# Antibody mutations at the ApaG interface

The target is the Co2+/Mg2+ efflux protein ApaG from Deinococcus: MPRPAPPYQSAALPVRVTVHAQAHHLPQYSRPEGQCFAYVVRLENEDDQTWRLISRYWLITDSKGRCTEVEGEGVVGQQPLLAAGAVFVYDSFVTVPDAPARMAGHYIMENAWGERCQVEISAFRLVVDERLLN

The starting antibody Fv, numbered sequentially along each chain: VH: QVQLVQSGAEVKKPGASVKVSCKASGYYFTGGLMNWMRQAPGQGLEWMGWINTDQGNPTYADKFQGRVTFTLDTSISTAYMELSRLRSDDTAVYYCARNGEFKAPSGYFSIWGQGTLVTVSS VL: DVVMTQSPLSLPVTLGQPASISCRSSQSVRYYRGIDRLHWYLQKPGQSPQLLIYEVSNRASGVPDRFSGSGSGTDFTLKISRVEAEDVGVYYCMQSLYIPSTFGQGTKLEIK

In silico complex, binder last:
Amino acid sequence: MPRPAPPYQSAALPVRVTVHAQAHHLPQYSRPEGQCFAYVVRLENEDDQTWRLISRYWLITDSKGRCTEVEGEGVVGQQPLLAAGAVFVYDSFVTVPDAPARMAGHYIMENAWGERCQVEISAFRLVVDERLLN
Amino acid sequence: QVQLVQSGAEVKKPGASVKVSCKASGYYFTGGLMNWMRQAPGQGLEWMGWINTDQGNPTYADKFQGRVTFTLDTSISTAYMELSRLRSDDTAVYYCARNGEFKAPSGYFSIWGQGTLVTVSS
Amino acid sequence: DVVMTQSPLSLPVTLGQPASISCRSSQSVRYYRGIDRLHWYLQKPGQSPQLLIYEVSNRASGVPDRFSGSGSGTDFTLKISRVEAEDVGVYYCMQSLYIPSTFGQGTKLEIK
């Protein structure tokens, strides 16, 4: 059984799906052994074709350089279908042993013809608001 | 259809362990929390903890720390709760439940399993 | 732990009449942006709990509009405008702001 194909883009045109993400600290869900953050992701399909979000990959790097990898099908229990011009926004959360931390990754997207591409997620920071630590 | 199906009823002796399964269907399993609750006969609901389905890290209510273990098998969309060193007051119906949203770790439970009766008797 | 206190614990009601259940928390359950993390469940006889109301006043999918929730901070109320036979069961409030999440004792609604 073949493995999932590596991501690719059409040779004729680059894929125009953009990703914006930001995080905020959740002190009431944080413990000494780990800090919890909510993050909000906005995907916008600026391409002229429909893309389905198939899977996600996250690399989380804490303040001591420890890495955690997260990989899974879909997001928030879905494989959203993004028509041309569509926006999909979702929230999720992550726990890291030490903040500040950095979170980056990619989505695998698939078009109507089964062609797959990798859509990069620019790194964003997971930082604790110092005034909330008292 | 989104649902959580739990393993069948168990009868155990004091000092034993029990492992309850919770199989999800109708949605993509990873992302968010799987919660565990219990309800002793004639009593109210008690939250036992959760497991993060992406990171696999559990959080346990202090009362159960050291006796309960939550695990996952994501290849079959299944969560597990194991409770060790059982006592008669662990007799209860055990529920798994999924959060209805993902914007915070704790939230409301929109999907519940059917419950698993665990009876602990000598 | 945040203690959730329901009143009454037993609620006999005549069919078609209103019902009201109080839930008080030992501390505020207000999340950032002013959202109170207070929810209501109904457990019908022999069934799993089911979500009725989330975040104080939002009805879950499929819940009739005779159910309503209100309140803020530490004091919350679930109302049923006209009780029907299918409303029989035990009602629980729950807070989800603090670990551990905690439930009220339950209010058993019965038709008299």
């Amino acid at each position: 059984m073949p493995r999932p194909a590596p991501p690719y883009q059409s040779a004729a045109l680059p894929v125009r799906v953009t990703v914006h993400a930001q995080a905020h600290h959740l002190p009431q869900y944080s413990r000494p052994e780990g800090q919890c953050f909510a993050y909000v992701v906005r995907l916008e399909n600026e391409d002229d074709q429909t893309w389905r979000l198939i899977s996600r990959y996250w690399l989380i790097t804490d303040s001591k350089g420890r890495c955690t990898e997260v990989e899974g099908e879909g997001v928030v229990g879905q494989q959203p279908l993004l028509a041309a011009g569509a926006v999909f926004v979702y929230d999720s959360f992550v726990t890291v042993p030490d903040a500040p931390a950095r979170m980056a990754g990619h989505y695998i997207m698939e078009n109507a013809w089964g062609e797959r591409c990798q859509v990069e997620i620019s790194a964003f920071r997971l930082v604790v608001d110092e005034r909330l630590l008292n | 259809q989104v649902q959580l199906v739990q393993s069948g009823a168990e009868v155990k002796k004091p000092g034993a362990s029990v492992k309850v399964s919770c199989k999800a269907s109708g949605y993509y399993f990873t992302g968010g929390l799987m919660n565990w609750m219990r309800q002793a006969p004639g009593q109210g609901l008690e939250w036992m903890g959760w497991i993060n389905t992406d990171q696999g890290n559990p959080t346990y209510a202090d009362k159960f720390q050291g006796r309960v273990t939550f695990t996952l098998d994501t290849s079959i969309s299944t969560a597990y709760m194991e409770l060790s060193r059982l006592r008669s007051d662990d007799t209860a119906v055990y529920y798994c439940a999924r959060n209805g949203e993902f914007k915070a770790p704790s939230g409301y439970f929109s999907i519940w399993g059917q419950g698993t009766l665990v009876t602990v008797s000598s | 732990d945040v203690v959730m206190t329901q009143s009454p614990l037993s609620l006999p009601v005549t069919l078609g009449q209103p019902a009201s259940i109080s839930c008080r928390s030992s501390q505020s359950v207000r999340y950032y942006r002013g959202i109170d993390r207070l929810h209501w469940y109904l457990q019908k006889p022999g069934q799993s709990p089911q979500l009725l109301i989330y975040e104080v006043s939002n009805r879950a999918s499929g819940v009739p509009d005779r159910f309503s929730g209100s309140g803020s901070g530490t004091d919350f109320t679930l109302k049923i405008s006209r009780v029907e036979a299918e409303d029989v069961g035990v009602y629980y409030c729950m807070q989800s702001l603090y670990i551990p999440s905690t439930f009220g004792q339950g209010t058993k609604l019965e038709i008299k």

All structures and binding outcomes here come from computation, and none has been measured.

## The heavy-chain loops

Should heavy-chain Q55F be avoided? Gln55 rests against target Val94 and hydrogen-bonds to the backbone of target Thr95.

Yes, predicted binding drops sharply, and the starting design remains the template for further mutations. No reliable pose emerges, perhaps because phenylalanine cannot replace that hydrogen bond.

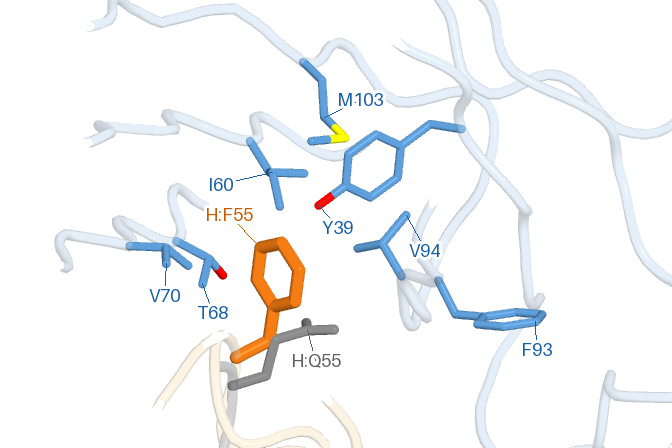
Heavy-chain Q55F near target Val70, Phe93 and Val94, with the old side chain gray, the new one orange and target residues blue. In every panel, a dashed line is a polar contact in that particular model; some don't hold up in repeat predictions, and the text doesn't count them.

Could heavy-chain Y27Q give the binder a tighter hold? Tyr27 only grazes target Gly77.

No, the modelled hold is much looser. The complex is uncertain, and so faint a contact does not explain the loss.

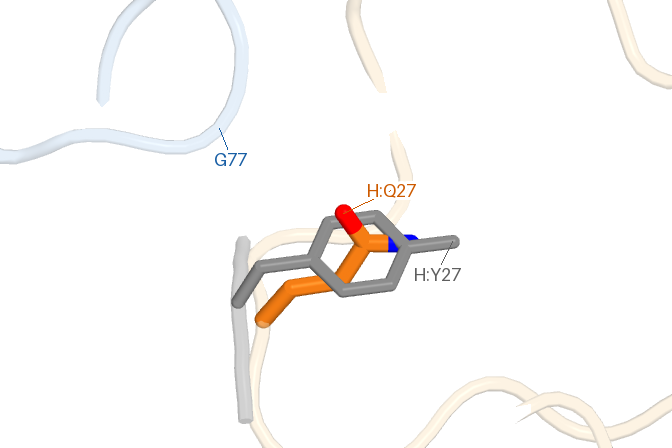
Heavy-chain Y27Q beside target Gly77.

Does heavy-chain R98Y retain, exceed or fall short of the template's binding? Arg98 also just brushes target Gly77.

It is predicted to fall far short, with no dependable pose. An aromatic ring may fit poorly at the base of CDR-H3.

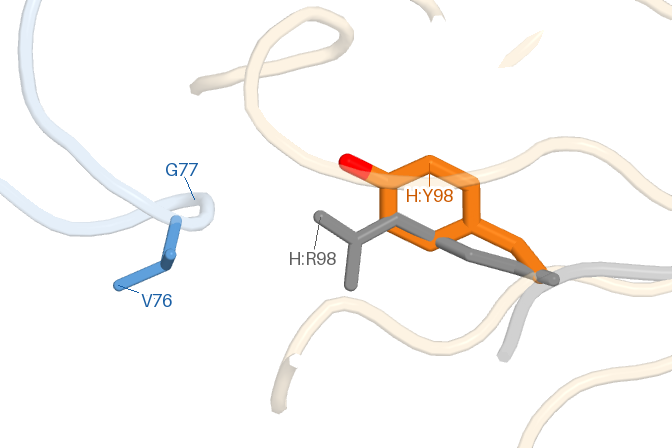
Heavy-chain R98Y near target Val76 and Gly77.

Is heavy-chain P105S a better binder, a worse one or equivalent? Pro105 lies against target Leu26, Tyr29, Cys36 and Phe93.

It is a better binder in the prediction and becomes the template. Ser105 keeps the Phe93 contact and hydrogen-bonds to target Asp91 through both backbone and side chain, while its neighbours leave Tyr29. Replacing proline frees a backbone NH and probably lets the loop settle along this strand.

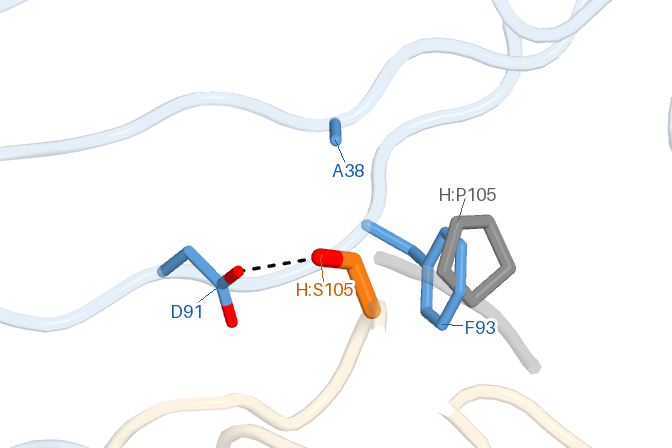
Heavy-chain P105S near target Ala38, Asp91 and Phe93, with the old binder overlaid on the new pose.

Should heavy-chain D54Q be avoided? Asp54 forms a salt bridge with target Arg56 and touches target Val70.

Yes, computed binding falls steeply, leaving the pose unresolved. The likely cause is losing the negative charge that pairs with Arg56.

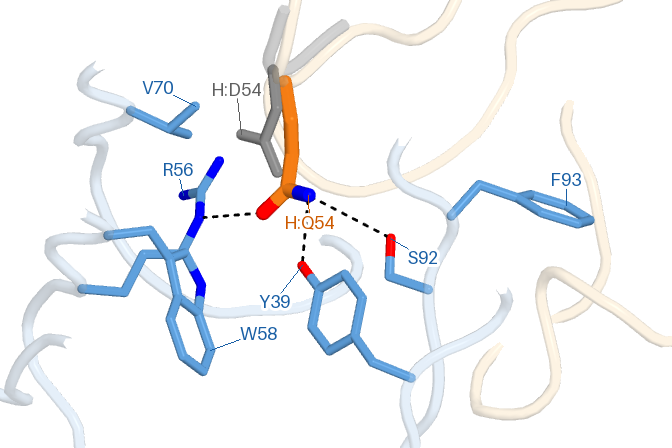
Heavy-chain D54Q near target Arg56, Trp58 and Val70.

Could heavy-chain Y27S/G32L tighten the hold? Tyr27 now sits against target Gly77, and Gly32 skims target Ser92.

No, a far looser hold is expected, and no convincing complex forms. Leucine may crowd the loop, or the tyrosine ring may be missed; this design cannot separate the two.

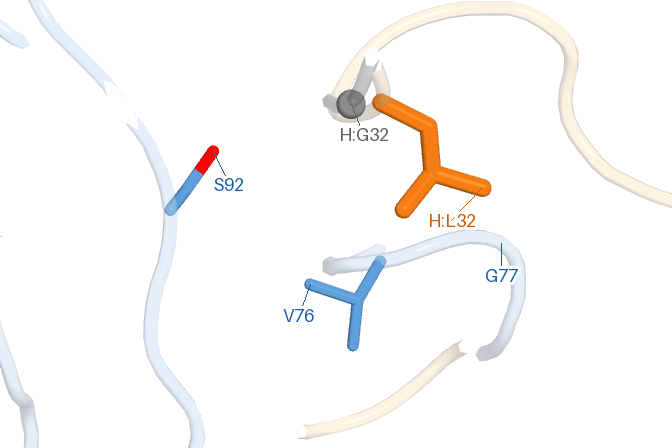
Heavy-chain G32L near target Val76, Gly77 and Ser92.

Does heavy-chain F102L match, exceed or fall short of the template? Phe102 contacts target Gln78 and Phe88 and shares a backbone hydrogen bond with target Asp91.

It exceeds the template's predicted binding and is carried forward. Leu102 keeps Phe88 and the backbone bond. Heavy-chain Ala104 gains contact with target Phe93, although heavy-chain Asn57 loses a hydrogen bond to target Thr95. A smaller hydrophobic side chain may seat the loop more comfortably.

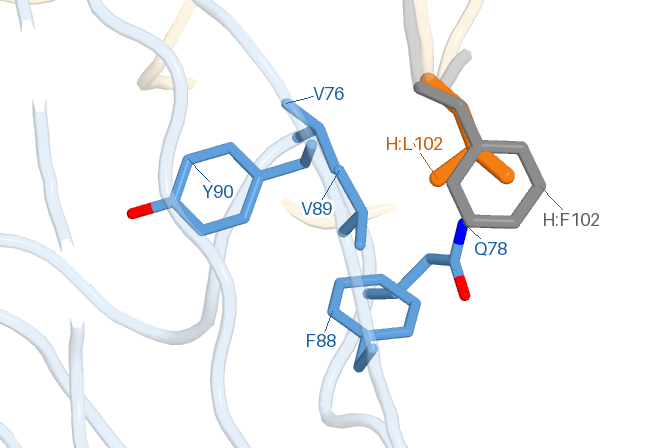
Heavy-chain F102L among target Gln78, Phe88 and Tyr90.

## CDR-H3 and the light-chain loops

Is heavy-chain N99V/light-chain Y31V better, worse or equivalent? Asn99 scarcely reaches target Phe93, while Tyr31 touches target Leu26 and hydrogen-bonds to the backbone of target His25.

It is modelled as a much worse binder, with no trustworthy pose. Valine lacks tyrosine's reach and asparagine's polarity, so either mutation could be responsible.

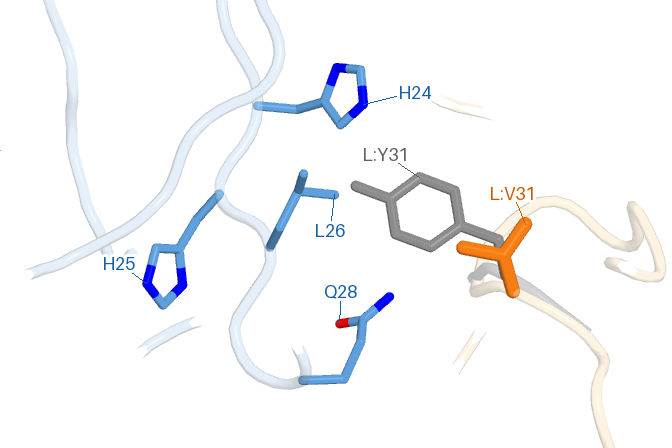
Light-chain Y31V near target His24, His25, Leu26 and Gln28.

Should light-chain L97T be avoided? Leu97 makes only glancing contact with target Gln28 and Tyr29.

No, it boosts predicted binding and joins the template. Thr97 settles against Gln28, and light-chain Arg37 gains a hydrogen bond to Tyr29. A smaller, polar residue may suit this spot beside the target helix.

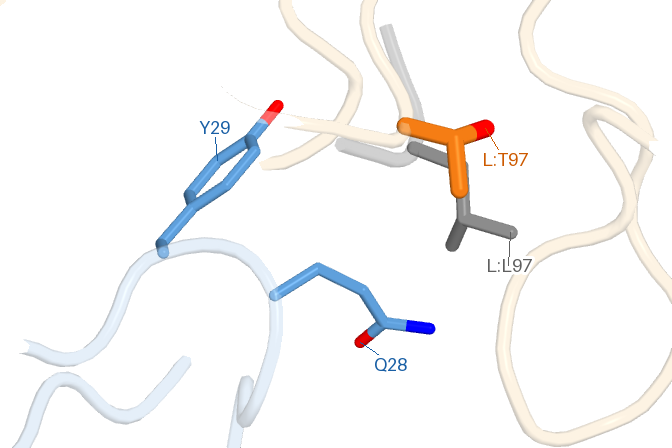
Light-chain L97T beside target Gln28 and Tyr29.

Could light-chain T97N, replacing the threonine that leans on target Gln28, give a tighter hold?

No, the computed hold stays similar, and the template keeps threonine. Asn97 hardly meets the target, and the light-chain Arg37 bond disappears. Polarity or size may therefore matter more here than those particular contacts.

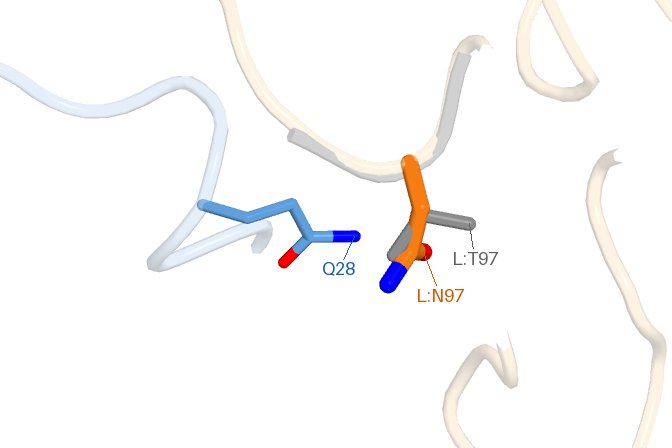
Light-chain T97N beside target Gln28.

Does heavy-chain S105N retain, exceed or fall short of the template's binding? Ser105 hydrogen-bonds to target Asp91 and touches target Phe93.

It is predicted to retain it, so serine stays. Asn105 lies against target Ala38 and Phe93 without the Asp91 bonds. Heavy-chain Lys103 and Ala104 engage Asp91 instead, which plausibly compensates.

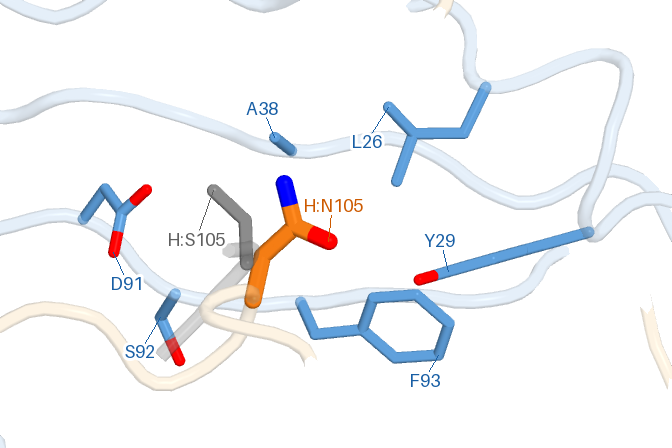
Heavy-chain S105N near target Ala38, Asp91 and Phe93.

Is heavy-chain R98H a better binder, a worse one or equivalent? In this template, Arg98 hydrogen-bonds to the backbone of target Val76.

It is a far worse binder by prediction. His98 finds no stable contact, and heavy-chain Tyr28 loses its backbone bond to target Gly77. Heavy-chain Thr30 trades its bond to target Arg56 for one to Val76. Since tyrosine also fares badly, arginine's length and charge may help organize these loops.

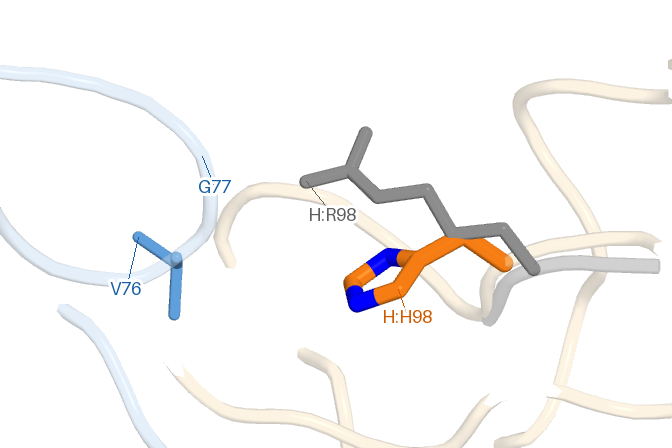
Heavy-chain R98H near target Val76 and Gly77.

Should heavy-chain S105R/light-chain S96Y be avoided? Ser105 engages target Asp91 and Phe93, and the Ser96 backbone hydrogen-bonds to target Tyr29.

Yes, expected binding drops heavily. The pose shifts: Arg105 merely grazes Tyr29, Tyr96 presses against it without the hydrogen bond, and heavy-chain Tyr28 loses its bond to target Gly77. Added bulk probably displaces the binder, though neither mutation is tested alone.

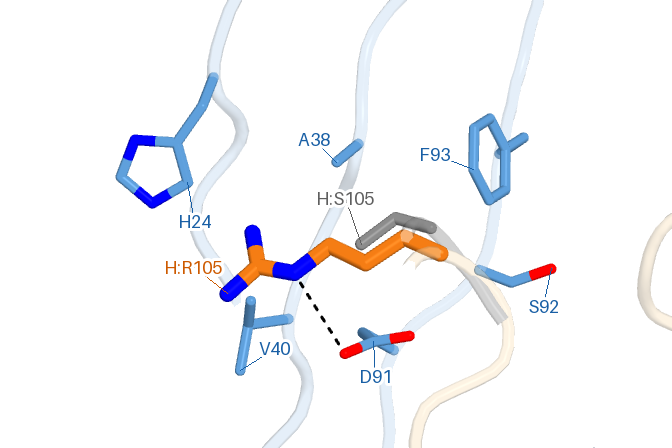
Heavy-chain S105R near target Ala38, Asp91 and Phe93.

## CDR-H1 and CDR-H2

Could heavy-chain Y28I strengthen the hold? Tyr28 lies across target Glu73, Gly77, Gln78 and Gln79, hydrogen-bonding to Gln79 and, backbone to backbone, to Gly77.

No, the predicted hold is looser. Ile28 touches the same residues but makes neither bond, and heavy-chain Tyr27 slips off Gly77. Packing alone seems insufficient on this polar loop.

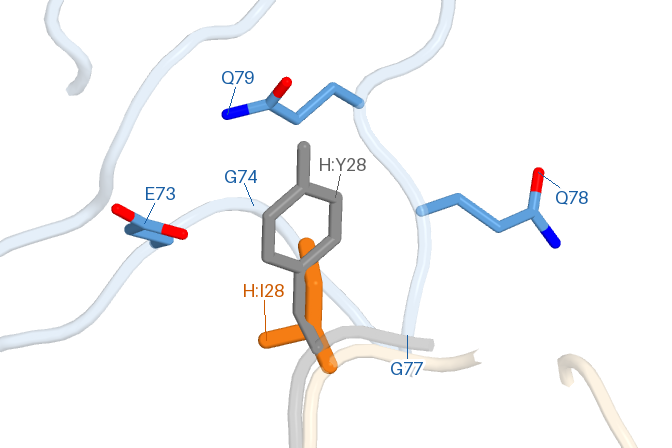
Heavy-chain Y28I against target Glu73, Gly77, Gln78 and Gln79.

Does heavy-chain N52Y match, exceed or fall short of the template? Asn52 has only marginal contact with target Phe93.

Its modelled binding falls far short. Tyr52 contacts target Phe93 and Thr95 and hydrogen-bonds to the latter, but heavy-chain Gln55 loses target Val94. The large ring may gain its contacts at the expense of the loop's fit.

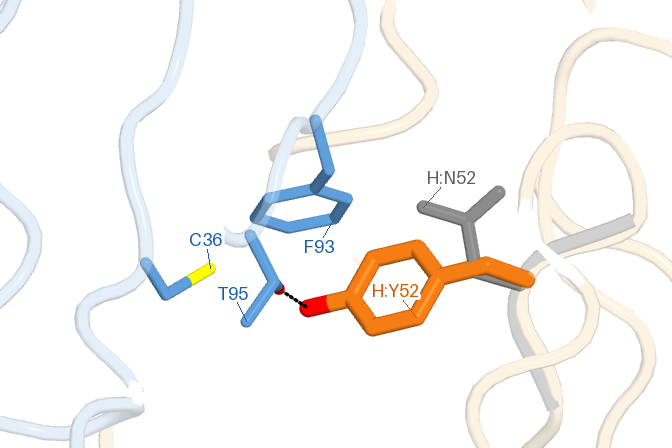
Heavy-chain N52Y near target Cys36, Phe93 and Thr95.

## The helix around target Tyr29

Is light-chain Y31F/S101F better, worse or equivalent? Tyr31 rests on target Leu26, while Ser101 has no lasting target contact.

It is a better predicted binder and becomes the template. Phe31 spans target Leu26, Gln28 and Tyr29, and Phe101 also meets Tyr29. New backbone hydrogen bonds link light-chain Arg30 to Gln28 and heavy-chain Ala104 to target Asp91. Aromatic packing around Tyr29 probably helps, but the credit belongs to the pair.

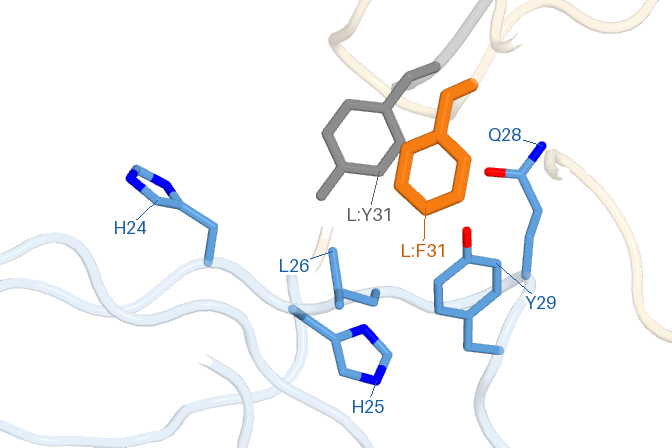
Light-chain Y31F near target Leu26, Gln28 and Tyr29.

## The whole interface

The best design carries heavy-chain F102L/P105S and light-chain Y31F/L97T/S101F. It is predicted to bind far better than the start, with a confidently modelled interface.

Its sequence: VH: QVQLVQSGAEVKKPGASVKVSCKASGYYFTGGLMNWMRQAPGQGLEWMGWINTDQGNPTYADKFQGRVTFTLDTSISTAYMELSRLRSDDTAVYYCARNGELKASSGYFSIWGQGTLVTVSS VL: DVVMTQSPLSLPVTLGQPASISCRSSQSVRFYRGIDRLHWYLQKPGQSPQLLIYEVSNRASGVPDRFSGSGSGTDFTLKISRVEAEDVGVYYCMQSTYIPFTFGQGTKLEIK

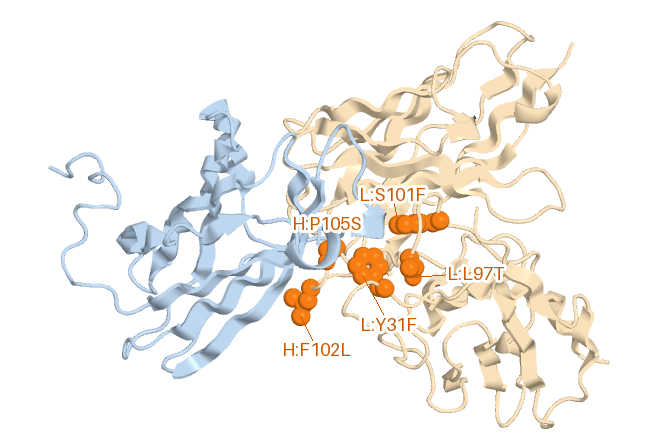
The final complex, with the target pale blue, the binder pale orange and side chains that differ from the start as orange spheres.

Along the target strand from Phe88 to Thr95, the predictions favor heavy-chain Leu102, a compact polar serine or asparagine at heavy-chain 105, and CDR-H3 backbone bonds to target Asp91. They also favor keeping heavy-chain Asn52 and Gln55, which hydrogen-bond to that strand's backbone, and the acidic Asp54 opposite target Arg56. At the target loop around Gly77, they prefer heavy-chain Tyr27, Tyr28 and Arg98.

Around target Gln28 and Tyr29, the predictions favor the light-chain pair Phe31 and Phe101, with a small polar residue at light-chain 97.

They argue against aromatic replacements at heavy-chain 52, 55 and 98, removing the charge at heavy-chain 54, and enlarging heavy-chain 105 and light-chain 96 together. A residue that hardly touches ApaG is not necessarily free to change.